# Supplementary Note: Sequential Variants of a Three-Helix Minibinder Against a Calcineurin-Like Phosphoesterase Family Protein

The target was a calcineurin-like phosphoesterase family protein from Sphingomonadales; the sequence used may be one domain of it.

Target sequence: MGVFDGQWLLLQGACVNQFFIADMHFGSASNAKWRGFSSSDAMDKAIIAAWRERVSPQDVVWVLGDVGNLEPLSDLPGEKRLIYGNADRPKGAFVVSGAFQSLEDEHILDTDEGPIFLVHKPTDAPLDRTPVLHGHTHSKPPEPDPRFVSVSVDKTGWGPITLAEVRARLAERASQAASAR

Starting binder sequence: MRRRRRRFSDEEERRMLEEIREDLLEALRTGNYNSRPFRRLLRDPNASARLRQHARAAIEYLEEARAARRRR

Here is the predicted structure of the unmutated complex.
Amino acid sequence: MGVFDGQWLLLQGACVNQFFIADMHFGSASNAKWRGFSSSDAMDKAIIAAWRERVSPQDVVWVLGDVGNLEPLSDLPGEKRLIYGNADRPKGAFVVSGAFQSLEDEHILDTDEGPIFLVHKPTDAPLDRTPVLHGHTHSKPPEPDPRFVSVSVDKTGWGPITLAEVRARLAERASQAASAR
Amino acid sequence: MRRRRRRFSDEEERRMLEEIREDLLEALRTGNYNSRPFRRLLRDPNASARLRQHARAAIEYLEEARAARRRR
């Protein structure tokens, strides 16, 4: 039994986690409406609350595009890394904001269980077997290929999900594909 | 031949990404839209894809600002 009073808490209960989210569209009245929120303010608050519930200041949050307004990010914990979506324009405004530690069009994330490809649009993913995390498709049915997992807020319940939760979703997709044959 | 001098350390990269942001802010603040530091990074074979993406985003932003100034 270890002592966890203030010195090594980061080794047990506050380790650095990686989180994934996409398509917040902060401030978007049209997204709020079709998502069933009473206003964009209500939508933003729901996403912010879900993010704050899960993410610690030392965690990494991969945002897979279509951020919307940047102002809410200043109140959100975590080191944020952006994969540009189609609505994230002009790209230089994201540099100026200082909200993101990195800005890329795509990324290959190395993990203990192999690489995962991060991209906004699933159609921009490589034609190999690499698992893909993406946004863009919101509430649409999942991609036919089970290697794809959407991290759009529409699919995550408004907040970011962990790498472990991503792996569980990949496993579920693989299981469903095997059953449907 | 070894290909040893092509990568910045993680600490160096973080500092360079911050420098891109600072240089872009200064250019916008002063109206002196100098993109040469960013273009140098695009030509640097040691620059990571991440560094190049930030540099390219900065160049495009300055080009848009310059064009907007000319249209009035």
């Amino acid at each position: 039994m270890g002592v966890f009073d203030g010195q090594w808490l980061l080794l047990q209960g506050a380790c650095v986690n990686q989180f994934f989210i996409a398509d917040m569209h902060f401030g978007s009245a049209s997204n709020a409406k079709w998502r069933g929120f009473s206003s964009s303010d209500a939508m933003d608050k729901a996403i912010i609350a879900a993010w704050r519930e899960r993410v610690s200041p030392q965690d990494v949050v991969w945002v897979l595009g279509d951020v919307g307004n940047l102002e809410p990010l200043s109140d959100l914990p975590g080191e944020k890394r952006l994969i540009y979506g189609n609505a994230d324009r002009p790209k230089g405004a994201f540099v100026v904001s200082g909200a993101f530690q990195s800005l890329e069009d795509e990324h290959i994330l190395d993990t203990d269980e192999g690489p995962i490809f991060l991209v906004h649009k699933p159609t921009d993913a490589p034609l190999d077997r690499t698992p893909v995390l993406h946004g863009h498709t919101h509430s649409k049915p999942p991609e036919p290929d089970p290697r794809f997992v959407s991290v759009s807020v529409d699919k995550t319940g408004w907040g970011p999900i962990t790498l472990a939760e991503v792996r569980a979703r990949l496993a579920e997709r693989a299981s469903q594909a095997a059953s449907a044959r | 031949m070894r290909r040893r001098r092509r990568r910045f350390s993680d600490e160096e990269e973080r500092r360079m990404l911050e420098e891109i942001r600072e240089d872009l802010l200064e250019a916008l603040r002063t109206g002196n839209y100098n993109s040469r530091p960013f273009r140098r990074l695009l030509r640097d074979p040691n620059a990571s894809a991440r560094l190049r993406q930030h540099a390219r985003a900065a160049i495009e932003y300055l080009e848009e600002a310059r064009a907007a100034r000319r249209r009035r």

All structures and binding effects described here are computational predictions, not laboratory measurements.

## 1. R14E

The first variant carried the mutation R14E in helix 1 of the starting design, which served as the first running best. It was predicted to weaken binding severely, and the starting design was kept. The binder's Arg14 had formed a salt bridge with the target's Glu79, although it also lay near the like-charged Arg81 of the target. Glu14 lost that salt bridge and hydrogen-bonded to the target's Gln101 instead. Nearby, the binder's Arg50 gave up its salt bridge with the target's Glu104. A likely reason is that a negative side chain cannot pair with Glu79.

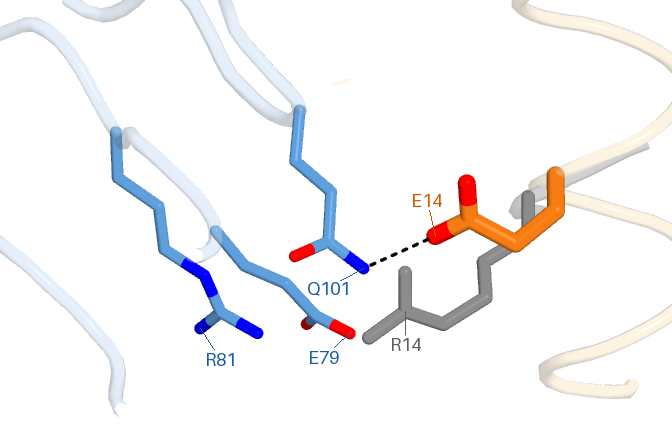
Close-up of R14E, with the old side chain in gray, the new one in orange and target residues Glu79, Arg81 and Gln101 in blue. Each close-up shows one of several predicted models, with close polar atoms joined by dashes; only those that persist from model to model count as bonds in the text.

## 2. L25I

This variant placed L25I in helix 1 of the starting design. The mutation was expected to enhance affinity and was carried forward into the running best. Leu25 had rested against the target's Val96, and Ile25 did the same. Both side chains are hydrophobic and equal in size, so each suits a valine; the contacts alone do not show why isoleucine came out ahead.

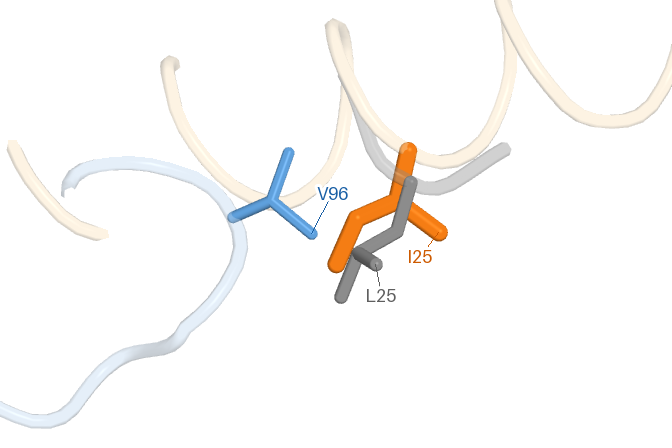
Close-up of L25I beside target residue Val96.

## 3. R14E

Here R14E was made again, now in the running best containing Ile25. Binding was again predicted to be worse, though by a smaller margin than before, and the mutation was not kept. As in the first variant, the salt bridge from the binder's Arg14 to the target's Glu79 gave way to a hydrogen bond from Glu14 to Gln101. The binder's Arg50 also gained a hydrogen bond to the backbone of Gln101, which evidently did not compensate. The reversed charge remains the simplest explanation.

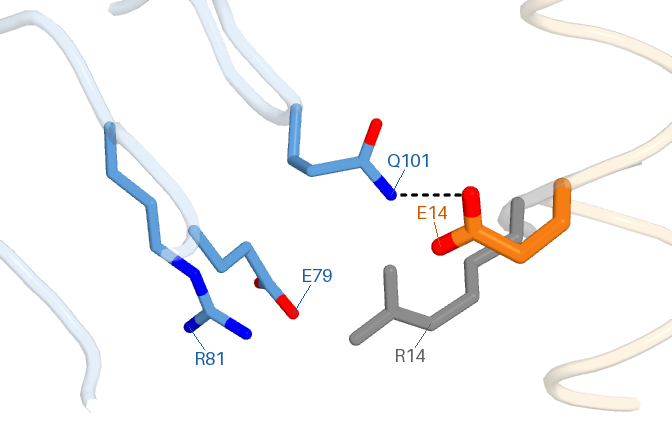
Close-up of R14E in the Ile25 background, with target residues Glu79, Arg81 and Gln101.

## 4. E60K

The next mutation, E60K, lay in helix 3. It was computed to be highly unfavorable, and the running best stood. Glu60 had made only a marginal contact with the target's Lys91, and Lys60 made no lasting contact with the target at all. Swapping an opposite charge for a like charge near Lys91 may have contributed, but so slight a contact does not fully account for so large a loss.

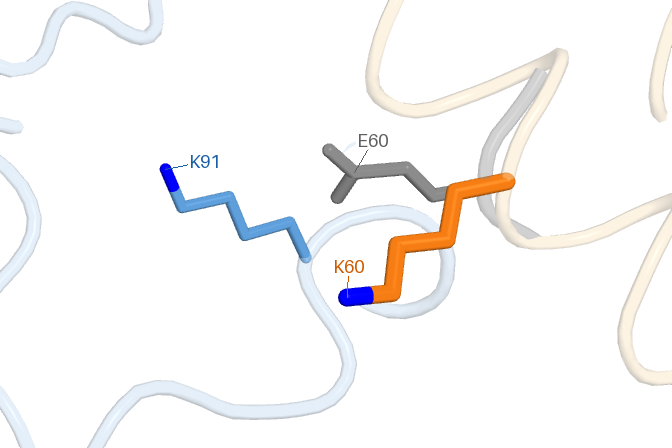
Close-up of E60K near target residue Lys91.

## 5. R21A and Y61D

This variant combined R21A in helix 1 with Y61D in helix 3. Together the mutations were predicted to be severely damaging, and neither was retained. In the running best, Arg21 lay against the target's Val95, Val96 and Gly98 and hydrogen-bonded to the backbone of Val96, while Tyr61 covered the target's Pro90, Gly92, Ala93 and Val96. The variant could not be placed on the target with confidence, so its new contacts cannot be read. Both large side chains were lost at once, which probably stripped away much of the contact surface, but the share due to each mutation is unknown.

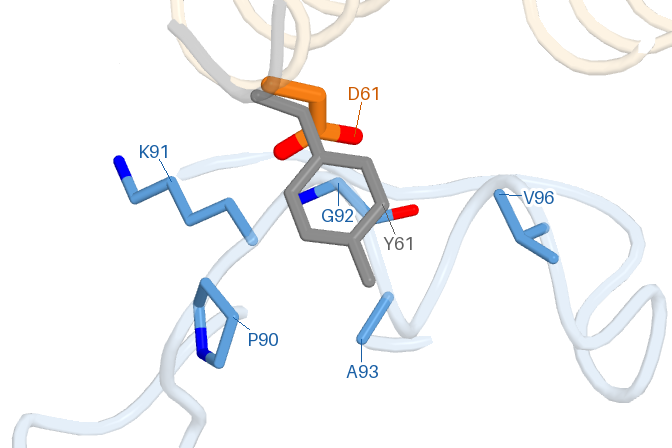
Close-up of Y61D, laid onto the earlier design's pose, with target residues Pro90, Lys91, Gly92, Ala93 and Val96.

## 6. Y61M

Y61M changed the same helix 3 position alone. The variant was predicted to bind far worse than the running best, which therefore remained unchanged. Tyr61 had contacted the target's Pro90, Gly92, Ala93 and Val96; with Met61, the model gave no reliable placement of the binder. Methionine is hydrophobic but lacks the aromatic ring, a difference that may have mattered in this background.

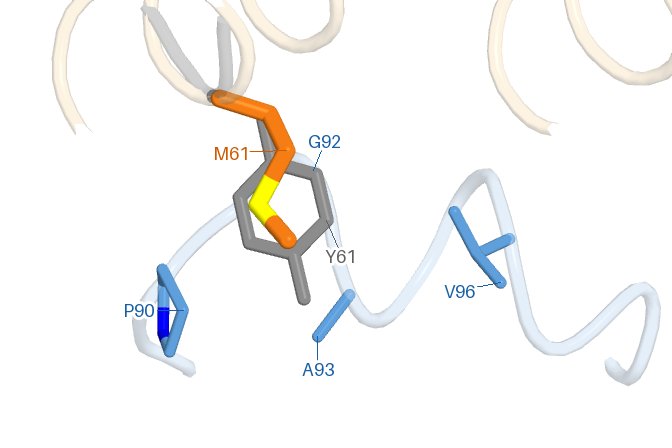
Close-up of Y61M, laid onto the earlier design's pose, with target residues Pro90, Gly92, Ala93 and Val96.

## 7. R50N

In helix 3, R50N replaced a long, charged side chain with a short, polar one. The mutation was predicted to strengthen binding and joined Ile25 in the running best. Arg50 had paired with the target's Glu104 and touched Ser102, but it also sat near the like-charged Arg81. Asn50 kept the Ser102 contact and hydrogen-bonded to the backbone of the target's Gln101 and Leu103. Around it, the binder's Gln53 gained contact with Leu103, and His54 gained contact with Val95 while losing its hydrogen bond to the backbone of Leu103. The gain plausibly reflects new polar pairing with the target backbone, together with relief from Arg81.

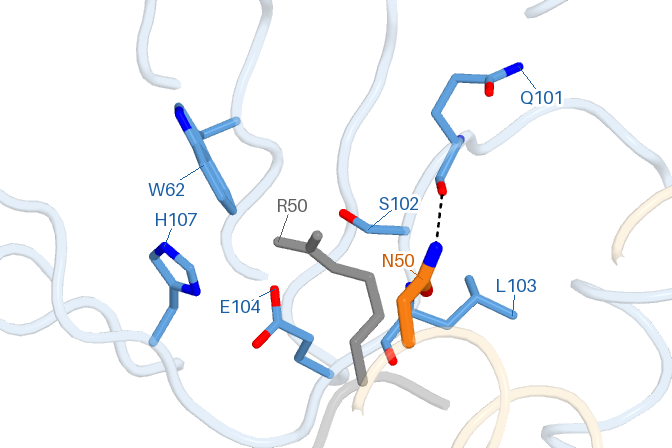
Close-up of R50N, with target residues Trp62, Gln101, Ser102, Leu103, Glu104 and His107.

## 8. R21F and Y61H

Two mutations were made together, R21F in helix 1 and Y61H in helix 3. The pair was expected to reduce affinity greatly, so the running best was left as it was. Arg21 had contacted the target's Val95, Val96 and Gly98 and hydrogen-bonded to the backbone of Val96; Tyr61 had contacted Pro90, Gly92, Ala93 and Val96. No trustworthy binding arrangement emerged for the variant. Phenylalanine cannot replace arginine's hydrogen bond, which offers a partial explanation, but the two effects cannot be separated.

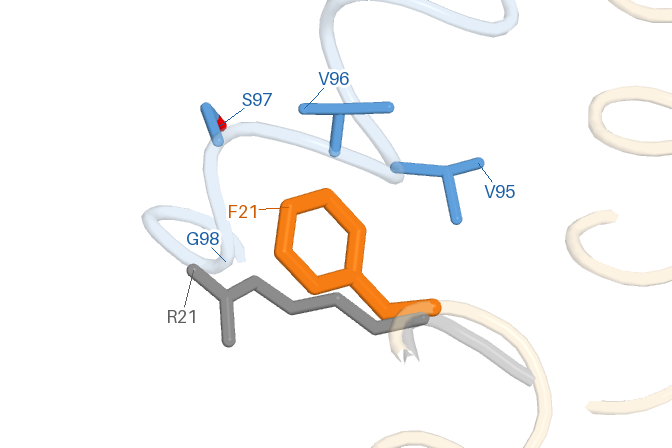
Close-up of R21F, laid onto the earlier design's pose, with target residues Val95, Val96, Ser97 and Gly98.

## 9. L24Y

L24Y introduced an aromatic residue into helix 1. It was predicted to be severely damaging and was not carried forward. Leu24 had sat against the target's Val95 and Val96, a hydrophobic match. With Tyr24, the modelled position of the binder became unreliable. Tyrosine is bulkier than leucine and carries a polar hydroxyl, so it may simply have fitted poorly beside the two valines.

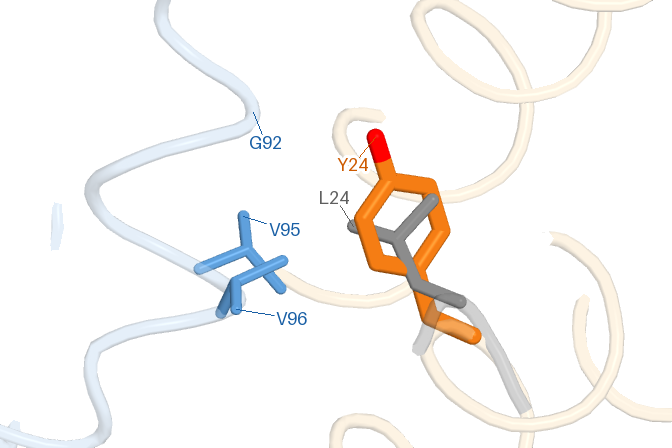
Close-up of L24Y, with target residues Gly92, Val95 and Val96.

## 10. A49K

A49K added a positive charge to helix 3. The change was predicted to be tolerated, with essentially no effect on binding, and the running best was retained. Ala49 had made no lasting contact with the target, whereas Lys49 formed a salt bridge with its Glu104. Meanwhile, the binder's Gln53 lost its contact with Leu103. The gain and the loss may have offset each other.

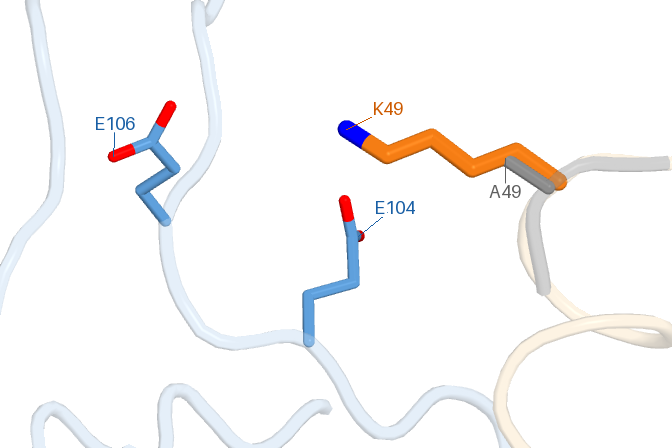
Close-up of A49K, with target residues Glu104 and Glu106.

## 11. H54Q and E64I

This variant paired H54Q with E64I, both in helix 3. Predicted binding was practically unchanged, and neither mutation was adopted. His54 had touched the target's Val95, Ser102 and Leu103; Gln54 kept Val95 and Leu103 but lost Ser102. Position 64 grazed the target's Pro90 both before and after the change. The binder's Gln53 also lost its contact with Leu103. Glutamine, like histidine, is polar, which may explain why much of the contact survived, although opposing effects of the two mutations cannot be excluded.

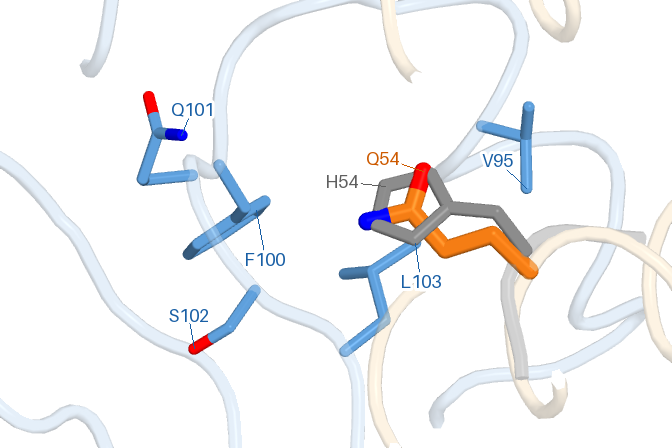
Close-up of H54Q, with target residues Val95, Phe100, Gln101, Ser102 and Leu103.

## 12. R69A

R69A removed a charged side chain near the end of helix 3. Its predicted effect on binding was neutral, and the running best stayed in place. Neither Arg69 nor Ala69 made a lasting contact with the target, consistent with a position outside the interface.

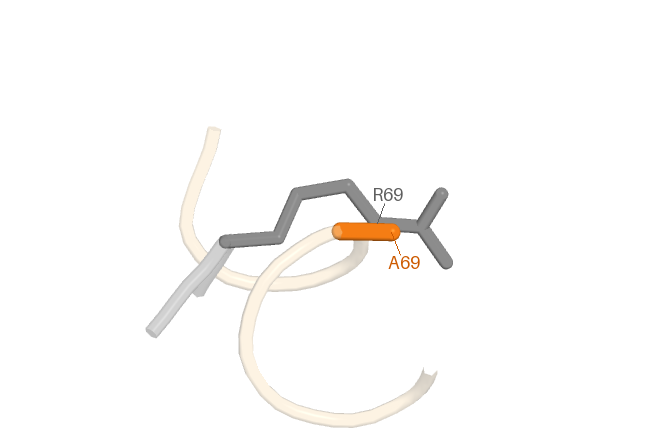
Close-up of R69A, where no target residue is close enough to be drawn.

## 13. L41V and Q53S

Here L41V in helix 2 was combined with Q53S in helix 3. The variant was predicted to bind better, and both mutations entered the running best. Position 41 had no lasting contact with the target before or after the change. At position 53, Gln53 had rested against the target's Leu103, while Ser53 hydrogen-bonded to that residue's backbone. This small polar side chain may have helped, but the mutations were not tested separately, so the gain belongs to the pair.

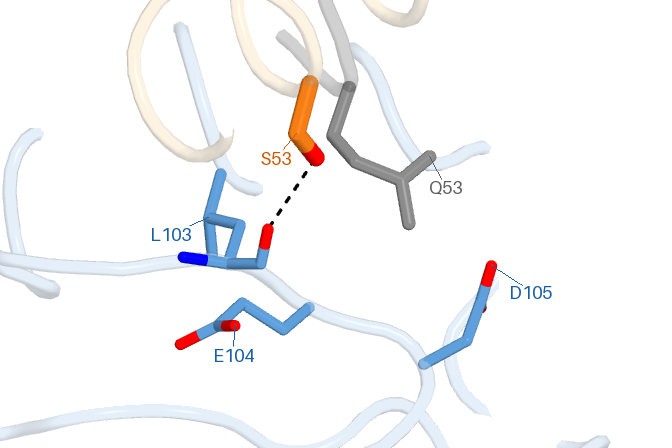
Close-up of Q53S, with target residues Leu103, Glu104 and Asp105.

## 14. N50Q

N50Q lengthened the side chain at position 50 in helix 3 while keeping its amide group. This was computed to be unfavorable, and Asn50 was kept. Asn50 had hydrogen-bonded to the backbone of the target's Gln101 and Leu103 and touched Ser102. Gln50 retained the Leu103 hydrogen bond and the Ser102 contact, and added a hydrogen bond to Glu104, but lost the one to Gln101. The extra length probably suited this backbone pairing less well.

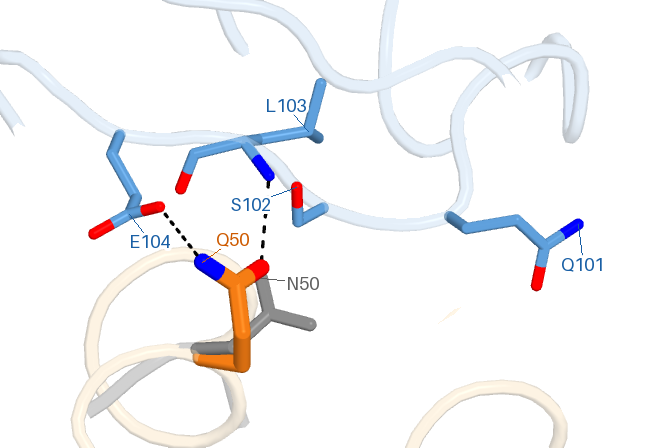
Close-up of N50Q, with target residues Gln101, Ser102, Leu103 and Glu104.

## 15. Y61L

Y61L returned to position 61 in helix 3, now in the background containing Asn50, Val41 and Ser53. The mutation was predicted to be tolerated, leaving binding about the same, and Tyr61 was kept. Tyr61 had contacted the target's Pro90, Gly92, Ala93 and Val96; Leu61 held on to Pro90 and Gly92 only. Leucine's hydrophobic character may have preserved enough of the contact.

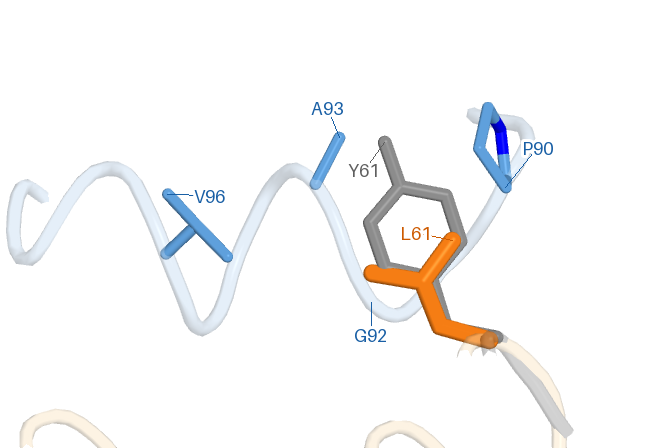
Close-up of Y61L, with target residues Pro90, Gly92, Ala93 and Val96.

## Final design and lessons

The best design overall carried L25I, R50N, L41V and Q53S, and was predicted to bind far better than the starting design.

Final binder sequence: MRRRRRRFSDEEERRMLEEIREDLIEALRTGNYNSRPFRRVLRDPNASANLRSHARAAIEYLEEARAARRRR

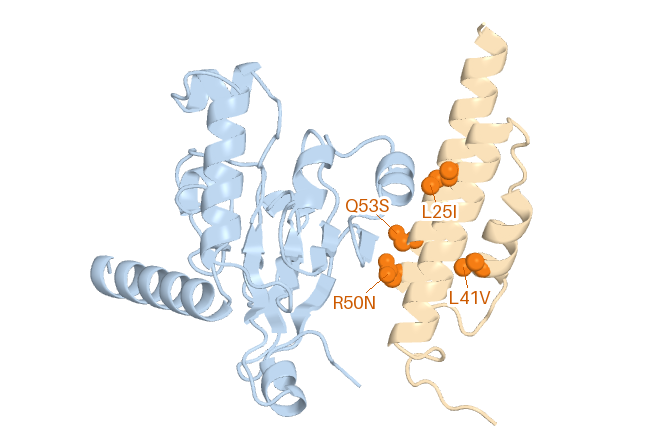
The whole final complex, with the target in pale blue, the binder in pale orange and the side chains that differ from the start as orange spheres.

The predictions favor a binder that presents two helices to this target. On helix 1, hydrophobic side chains at positions 24 and 25 suit the target's Val95 and Val96: leucine was far better than tyrosine at 24, and isoleucine was better than leucine at 25. Arg21 adds contacts with Val95, Val96 and Gly98 and a hydrogen bond to the backbone of Val96. It appears worth keeping, although it was only ever changed together with Tyr61.

On helix 3, position 50 favors a short, polar side chain that can reach the backbone of Gln101 and Leu103; asparagine outperformed both arginine and glutamine. Serine at 53 also hydrogen-bonds to the Leu103 backbone, but its benefit was never separated from that of L41V. His54 contacts Val95, Ser102 and Leu103, and glutamine there was tolerated alongside E64I. Ala57 touches Lys91 but was never varied.

Position 61 wants a side chain that covers Pro90 and Gly92. Tyrosine also reaches Ala93 and Val96, and it remains the safest choice. Leucine was tolerated in the later background and methionine was strongly unfavorable in an earlier one, so an aromatic ring cannot be called essential.

The predictions advise against a negative charge at position 14, near Glu79, and a positive charge at position 60, near Lys91. Contacts alone were an imperfect guide: a new salt bridge from position 49 brought no predicted gain.